Researcher: The target is a cystatin domain-containing protein from Strongylidae: MVFLHFLVVLFAAAQGASGSDSIEATVISNQAYDPSMNDNHLQVFKNLLNDYIKTKKMSFKKNQVQEKVINVGGKFSLFYTLTNFDCNGFIDFAREGKSNARFVKTIKVKCGGKPETTIN

The starting nanobody, numbered sequentially along its chain, is: QVQLQESGGGLVQAGGSLRVSCAASGRTISDYATAWFRQAPGKEREFLAAMFRKGKTYYGDSVRGRFTISRDYAKNSVDLQLDGLRPEDTAVYYCAAAESSGASLLDIFYDYWGQGTQVTVSS

The predicted pose of the binder on its target:
């Protein structure tokens, strides 16, 4: 009985960490925040992101994504809220994407109660 | 909220053309990022084309050069011109819109969906 309860607790914790917590991601670009240019900046970034996503085999079921343009220290930036995504999987995706994207200065990722991860 | 209705589907011979249209009601279509997807029986939904709120476009690789997304402001619609049609283009064609101004190839970004219009391409 103790062994079975231990397995159930571990499985629930792993499932909650991978599927129930929100991920907050801030993508800070090298472009100045400018209301007259922000839609152009967004197009450049999303075209790069869409091309990057094409290189991945991804399937989404109950995932949710919200995207907002924000100003971070005078830079055009995107704020994402990701629901039902795997934290470590998203960080790996972001690291690989950042390594090939000069448009992106920094990505900051916060998963649940964990310390923020900064990708430069 | 915006409501979307596709039209313009039908039967066409291979090599032919169709124009499918997505009329919006309740809101102005140019306030949204919009996209066209399709789904054939037994297949996953496929991204075709998207338009940013400000009018720039993004195309899927399988349809680049054959399909053209555009807006018709008088009809309050986003349209997809389908040229060089092949039997493998046979599918239900869906229109989608998002509150975000950024267009995406991922269907999970879109908040509003039409009911679809059937396109059938015969050999």
């Amino acid at each position: 009985m103790v062994f079975l309860h231990f397995l159930v607790v571990l499985f629930a914790a792993a499932q909650g960490a991978s599927g129930s917590d929100s991920i907050e991601a801030t993508v800070i670009s090298n472009q100045a925040y400018d209301p007259s240019m922000n839609d152009n900046h967004l197009q450049v970034f999303k075209n790069l992101l869409n091309d990057y996503i094409k290189t991945k085999k991804m399937s989404f079921k109950k995932n949710q994504v919200q995207e907002k343009v924000i100003n971070v220290g005078g830079k055009f930036s995107l704020f994402y809220t990701l629901t039902n995504f795997d934290c470590n999987g998203f960080i790996d995706f972001a690291r690989e994407g950042k390594s090939n994207a000069r448009f992106v200065k920094t990505i900051k990722v916060k998963c649940g109660g964990k310390p923020e991860t900064t990708i430069n | 909220q915006v409501q979307l209705q596709e039209s313009g589907g039908g039967l066409v011979q291979a090599g032919g053309s169709l124009r499918v249209s997505c009329a919006a009601s309740g809101r102005t279509i140019s306030d949204y990022a919009t996209a066209w997807f399709r789904q054939a029986p037994g297949k996953e939904r496929e991204f075709l084309a998207a338009m940013f709120r400000k009018g720039k476009t993004y195309y899927g690789d399988s349809v680049r050069g054959r399909f053209t997304i555009s807006r018709d402001y008088a009809k309050n619609s986003v349209d997809l011109q389908l040229d060089g049609l092949r039997p493998e283009d046979t599918a239900v064609y869906y229109c989608a819109a998002a509150e975000s101004s950024g267009a995406s190839l991922l269907d999970i970004f879109y908040d509003y969906w039409g009911q679809g219009t059937q396109v059938t391409v015969s050999s």

Modeller: All structures and outcomes here are computed predictions, with no experiment behind them.

Researcher: In the binder's CDR3, S104 just grazes target K46 and N50. What does S104L do?

Modeller: Computed binding goes down sharply, and no reliable bound arrangement emerges. Leucine may need more room than this spot offers.

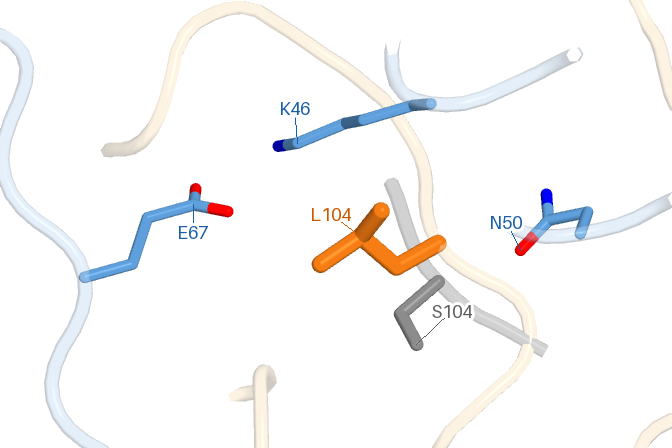
S104L near target K46, N50 and E67, with the old side chain gray, the new one orange and target residues blue. Dashes in these pictures mark polar contacts in a single prediction; the discussion ignores those that don't recur across predictions.

Researcher: Its neighbor A103 also brushes target K46 and N50. What about A103V with S104T?

Modeller: The pair comes out far behind in the prediction, with no dependable placement. Both side chains branch close to the backbone and could crowd the loop, though their effects cannot be separated.

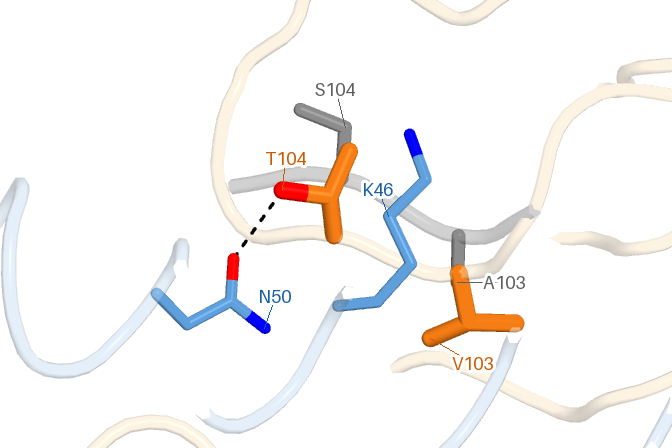
A103V and S104T beside target K46 and N50.

Researcher: In CDR2, Y58 rests against target N50 and K54 and hydrogen-bonds to D51 and K54. In CDR3, S101 skims target D39 and L42. How do Y58S and S101W fare together?

Modeller: The predicted effect is strongly negative, and the binder's position becomes uncertain. Serine may give up useful packing, tryptophan may be too bulky, or both.

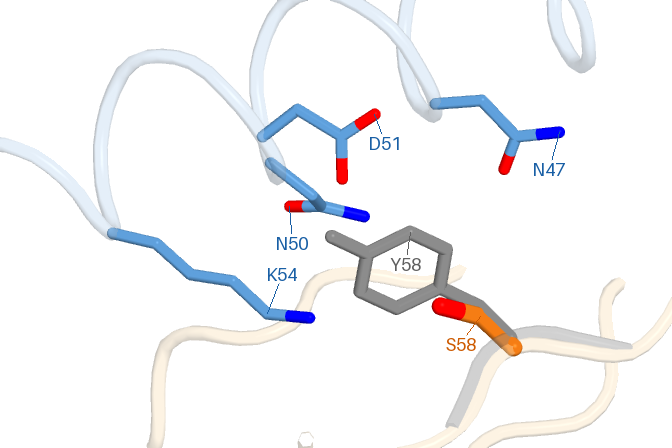
Y58S overlaid on the earlier pose, with target N47, N50, D51 and K54.

Researcher: Binder G102 lightly touches target L42, K46 and E67. What happens with G102Y?

Modeller: Predicted affinity falls steeply, leaving no trustworthy contacts to read. Glycine probably permits a close approach or a backbone turn that tyrosine cannot match.

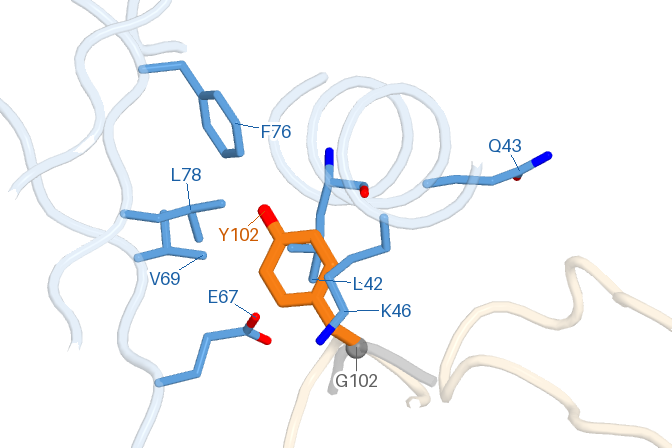
G102Y overlaid on the earlier pose, near target L42, K46 and E67.

Researcher: F52 in CDR2 lies against Q43 and K46 on the target's helix. And F52W?

Modeller: It is less likely to bind, by the model. Tryptophan meets target D39 and Q43, leaving K46, while binder Y58 loses its hydrogen bonds and its packing against target K54. The larger ring seems to shift how CDR2 sits.

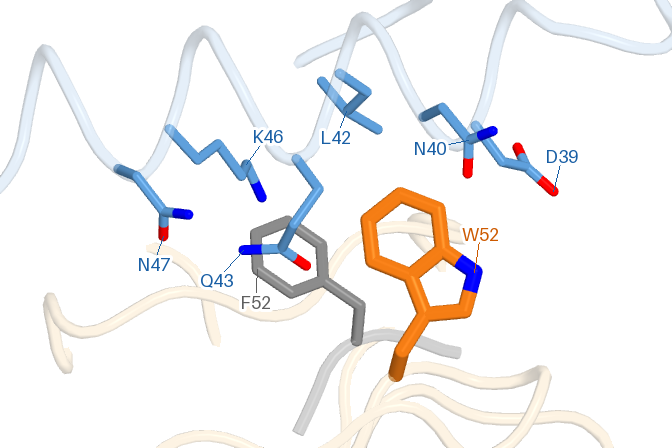
F52W among target D39, Q43 and K46.

Researcher: Binder F109 sits on the target's strands at V65, E67 and Y80. What does F109Y give?

Modeller: A large fall in computed binding, without a credible complex. Tyrosine adds only a hydroxyl, which may be costly to bury without a hydrogen-bond partner.

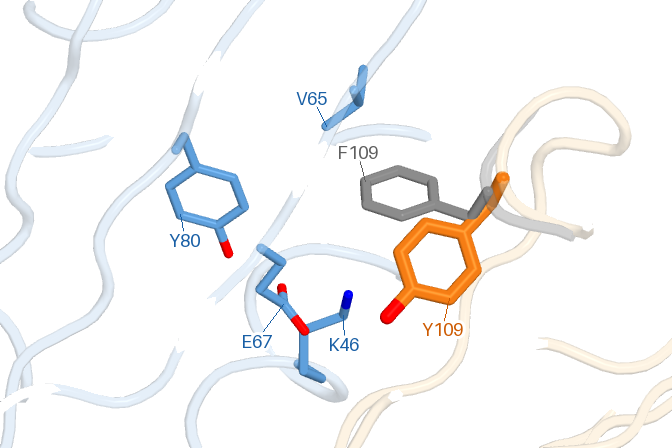
F109Y overlaid on the earlier pose, with target K46, V65, E67 and Y80.

Researcher: Back at binder S104, with its faint contact to target K46 and N50, how does S104Q do?

Modeller: It comes out far behind in the prediction, with no settled pose. Polar glutamine fares like nonpolar leucine, which suggests that size is the difficulty.

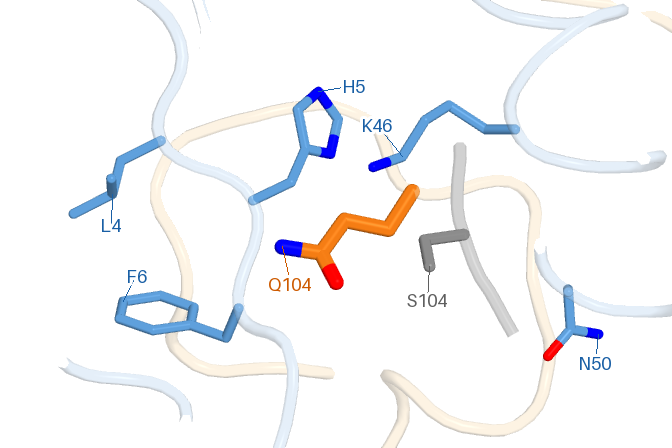
S104Q with target K46, N50 and residues L4 to F6.

Researcher: Binder R53 forms a salt bridge with target D39, and binder Y58 engages target N50, D51 and K54. What about R53K with Y58L?

Modeller: Predicted affinity rises, and both replacements enter the working design. Lysine keeps the salt bridge, while leucine retains only the packing against target N50. Binder K56 now meets target N47, binder S100 rests on target E67, and the backbone of binder A103 hydrogen-bonds to target N50. Binder D61 loses its salt bridge to target K54, and binder F109 leaves target Y80. The loops may settle more favorably, but neither replacement can be credited alone.

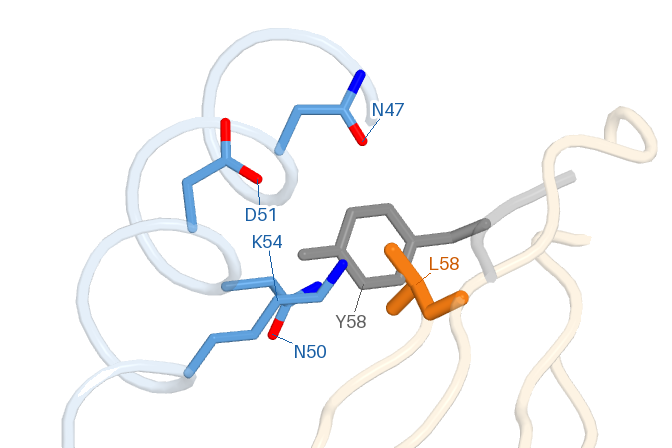
Y58L beside target N47, N50, D51 and K54.

Researcher: L106 in CDR3 nestles against the hydrophobic target residues I53 and F60. What follows from L106I?

Modeller: Computed binding goes down. Isoleucine touches the same residues, but the backbone hydrogen bond between binder I108 and target V65 disappears. Branching nearer the backbone may nudge the loop away from that strand.

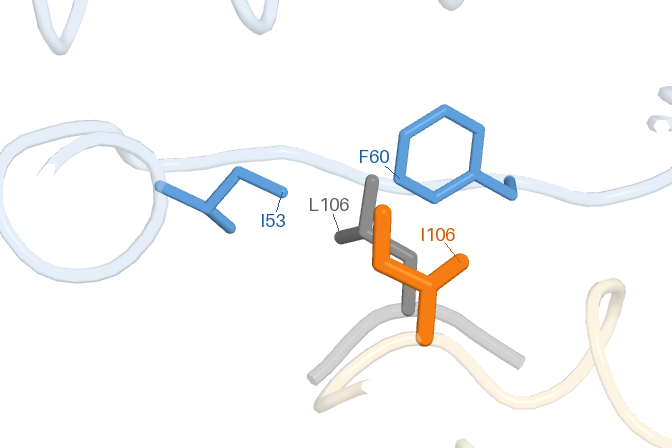
L106I against target I53 and F60.

Researcher: And L106F, replacing that same leucine on target I53 and F60?

Modeller: The predicted effect is positive, so F106 joins the working design. The ring keeps both contacts and reaches target K54. Binder F109 gains target L49 and I53, and binder D61 regains its salt bridge. Binder R64 no longer sits near the like-charged target K54, though binder K56 loses target N47. A broad, flat ring probably fills this patch better than either branched side chain.

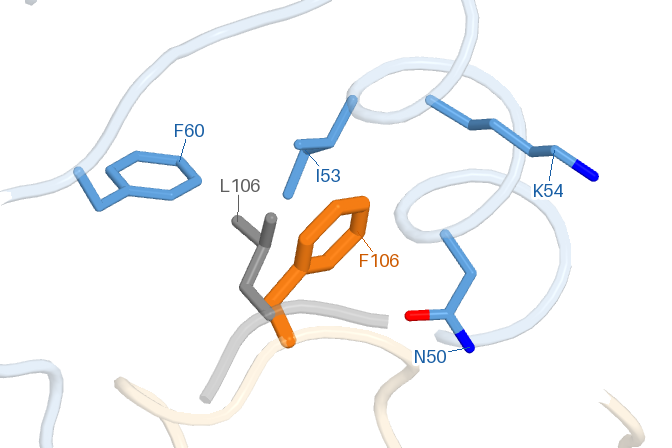
L106F with target N50, I53, K54 and F60.

Researcher: Binder I108 contacts target F60, N63 and V65, and bonds to V65 backbone to backbone. What does I108F do?

Modeller: The variant is far less likely to bind, by the model, and cannot be placed reliably. This site may be too tight for a ring, which could disrupt the backbone pairing.

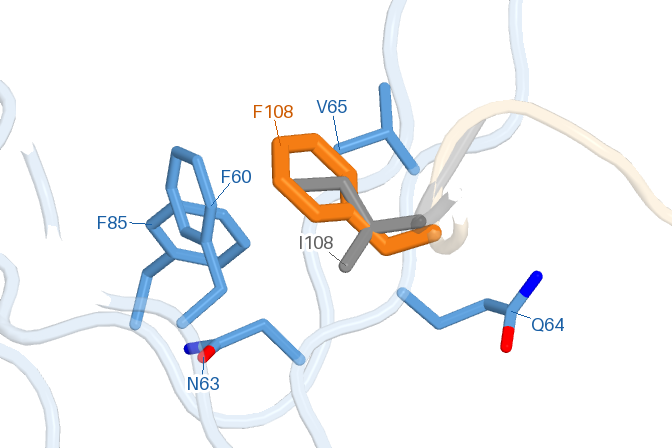
I108F overlaid on the earlier pose, near target F60, N63, V65 and F85.

Researcher: Binder S100 touches and hydrogen-bonds to target E67, while binder F106 covers target I53, K54 and F60. How does the trial of S100G with F106L go?

Modeller: Predicted affinity falls a long way. G100 merely brushes target L42, and L106 keeps only target I53 and F60. Binder S101 and G102 pick up target E67, but S101's hydrogen bond to target D39 goes, as do binder I108's backbone bond to target V65 and binder F109's contact with target L49. Restoring leucine probably explains part of the fall, and losing serine's hydroxyl may add to it.

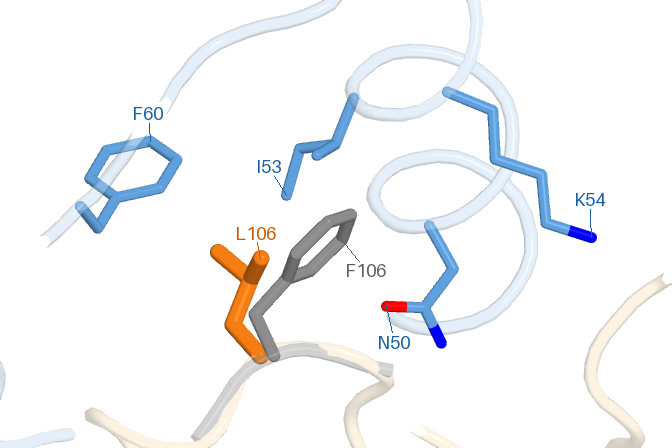
F106L with target N50, I53, K54 and F60.

Researcher: Binder F52 leans on target Q43 and K46, and binder K53 pairs with target D39. What about F52S plus K53H?

Modeller: The predicted effect is heavily negative, with no convincing bound structure. Serine lacks the ring's packing surface, and histidine is mostly uncharged at neutral pH, so either could be responsible.

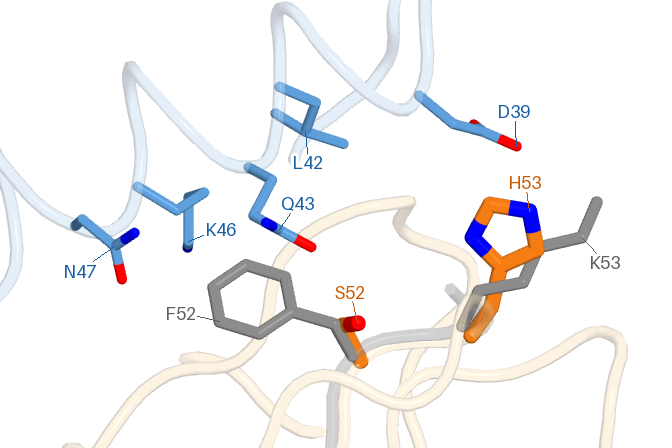
F52S and K53H overlaid on the earlier pose, near target D39, Q43 and K46.

Researcher: Binder L105 lies against target N50 and hydrogen-bonds to it through the backbone. What comes of L105T?

Modeller: Computed binding goes far down, and the pose is uncertain. Threonine is shorter and branches earlier, so it may both lose packing and misalign that backbone bond.

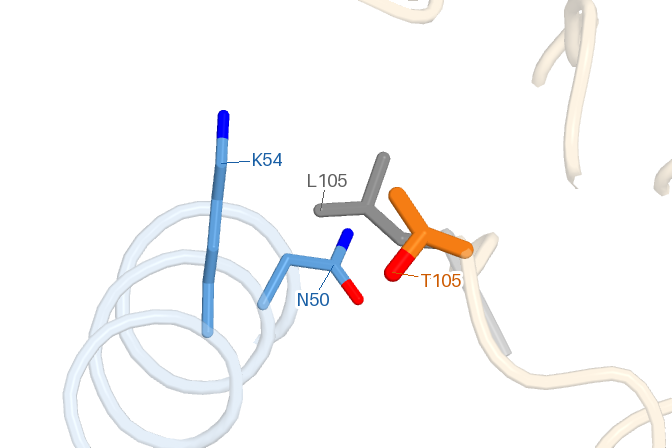
L105T overlaid on the earlier pose, with target N50 and K54.

Researcher: In the working design, S101 hydrogen-bonds to target D39. What does S101G do?

Modeller: It comes out ahead in the prediction and is carried forward. Glycine gives up that bond and only skims target L42, so the contacts do not explain the gain. Its backbone freedom might ease the loop's turn.

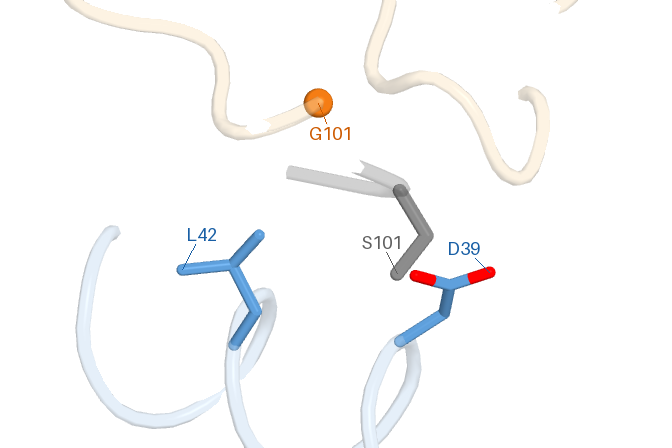
S101G near target D39 and L42.

Researcher: Binder S104 now hydrogen-bonds to target N50. How about S104V?

Modeller: Predicted affinity falls sharply. Valine presses against target K46 and N50 without the hydrogen bond. Binder K54 loses target N40, binder F106 loses target K54, and binder I108 loses a backbone hydrogen bond to target Q64. Serine's small size and hydroxyl probably both matter.

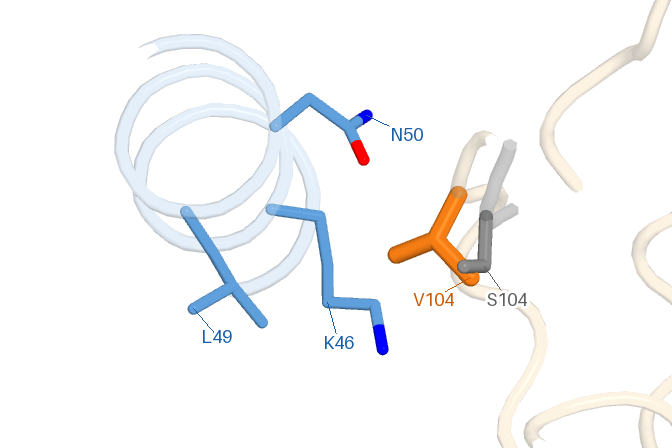
S104V beside target K46, L49 and N50.

Researcher: Binder A103, through its backbone, and S104 both hydrogen-bond to target N50. What happens with A103D and S104Y?

Modeller: By the model, this variant is much less likely to bind, and it has no reliable pose. Tyrosine fits the pattern of larger residues faring poorly at 104, while aspartate's share is unknown.

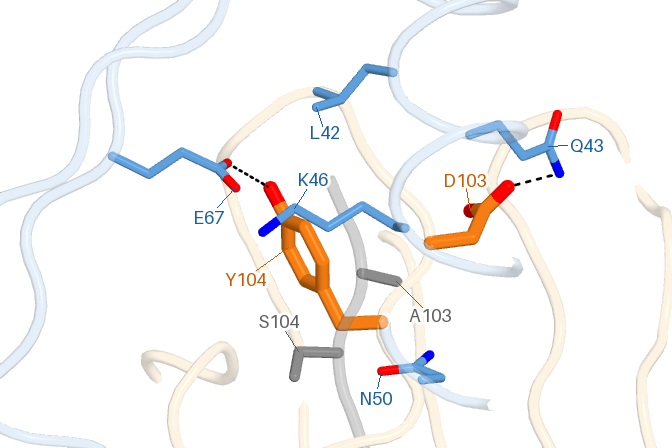
A103D and S104Y near target K46, N50 and E67.

Researcher: With binder F52 still on target Q43 and K46, what does F52L give?

Modeller: It comes out behind in the prediction. Leucine keeps target Q43 but loses K46. Binder A103 gains a backbone bond to target Q43, and binder L105 reaches target K54, but binder K54, K56 and D61 lose their links to target N40, Q43 and K54, respectively. Since tryptophan also trails, phenylalanine seems the best-fitting shape tried here.

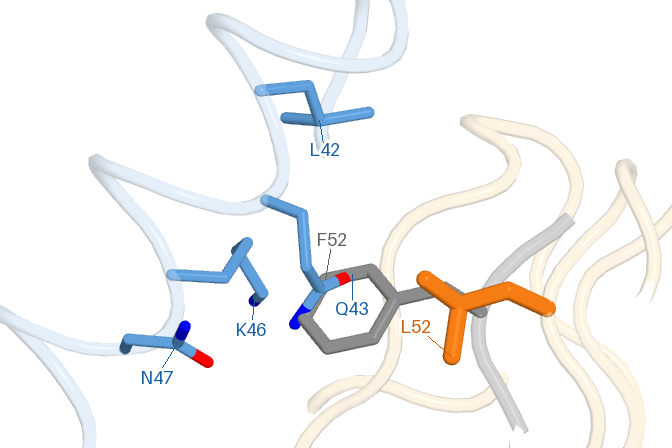
F52L among target L42, Q43, K46 and N47.

Researcher: Which design is best overall?

Modeller: The working design with R53K, Y58L, S101G and L106F, which is far ahead of the start in the prediction and has a confidently modelled interface: QVQLQESGGGLVQAGGSLRVSCAASGRTISDYATAWFRQAPGKEREFLAAMFKKGKTLYGDSVRGRFTISRDYAKNSVDLQLDGLRPEDTAVYYCAAAESGGASLFDIFYDYWGQGTQVTVSS

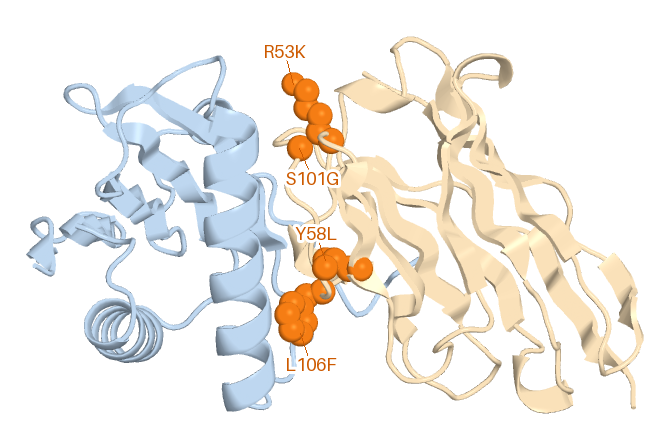
The whole final complex, with the target pale blue, the binder pale orange and side chains that differ from the start as orange spheres.

Researcher: What does this target want from a binder?

Modeller: The predictions favor a hydrophobic stretch of CDR3 spanning the target's helix and strand. They prefer phenylalanine at 106 over target I53, K54 and F60, isoleucine at 108 with its backbone paired to target V65, and phenylalanine at 109 against target L49, I53 and V65.

Earlier in that loop they favor small residues: serine at 100 for target E67, glycines at 101 and 102, then A103 and S104, which join binder L105 in hydrogen-bonding to target N50. In CDR2 they favor phenylalanine at 52 on target Q43 and K46, and a positive charge at 53 for target D39. Lysine at 53 and leucine at 58 are supported only as a pair. Framework D61 adds a salt bridge to target K54, though no trial varies it.

The predictions argue against added bulk at binder positions 102 and 104, threonine at 105, isoleucine at 106, phenylalanine at 108, a hydroxyl on the ring at 109, and either tryptophan or leucine at 52.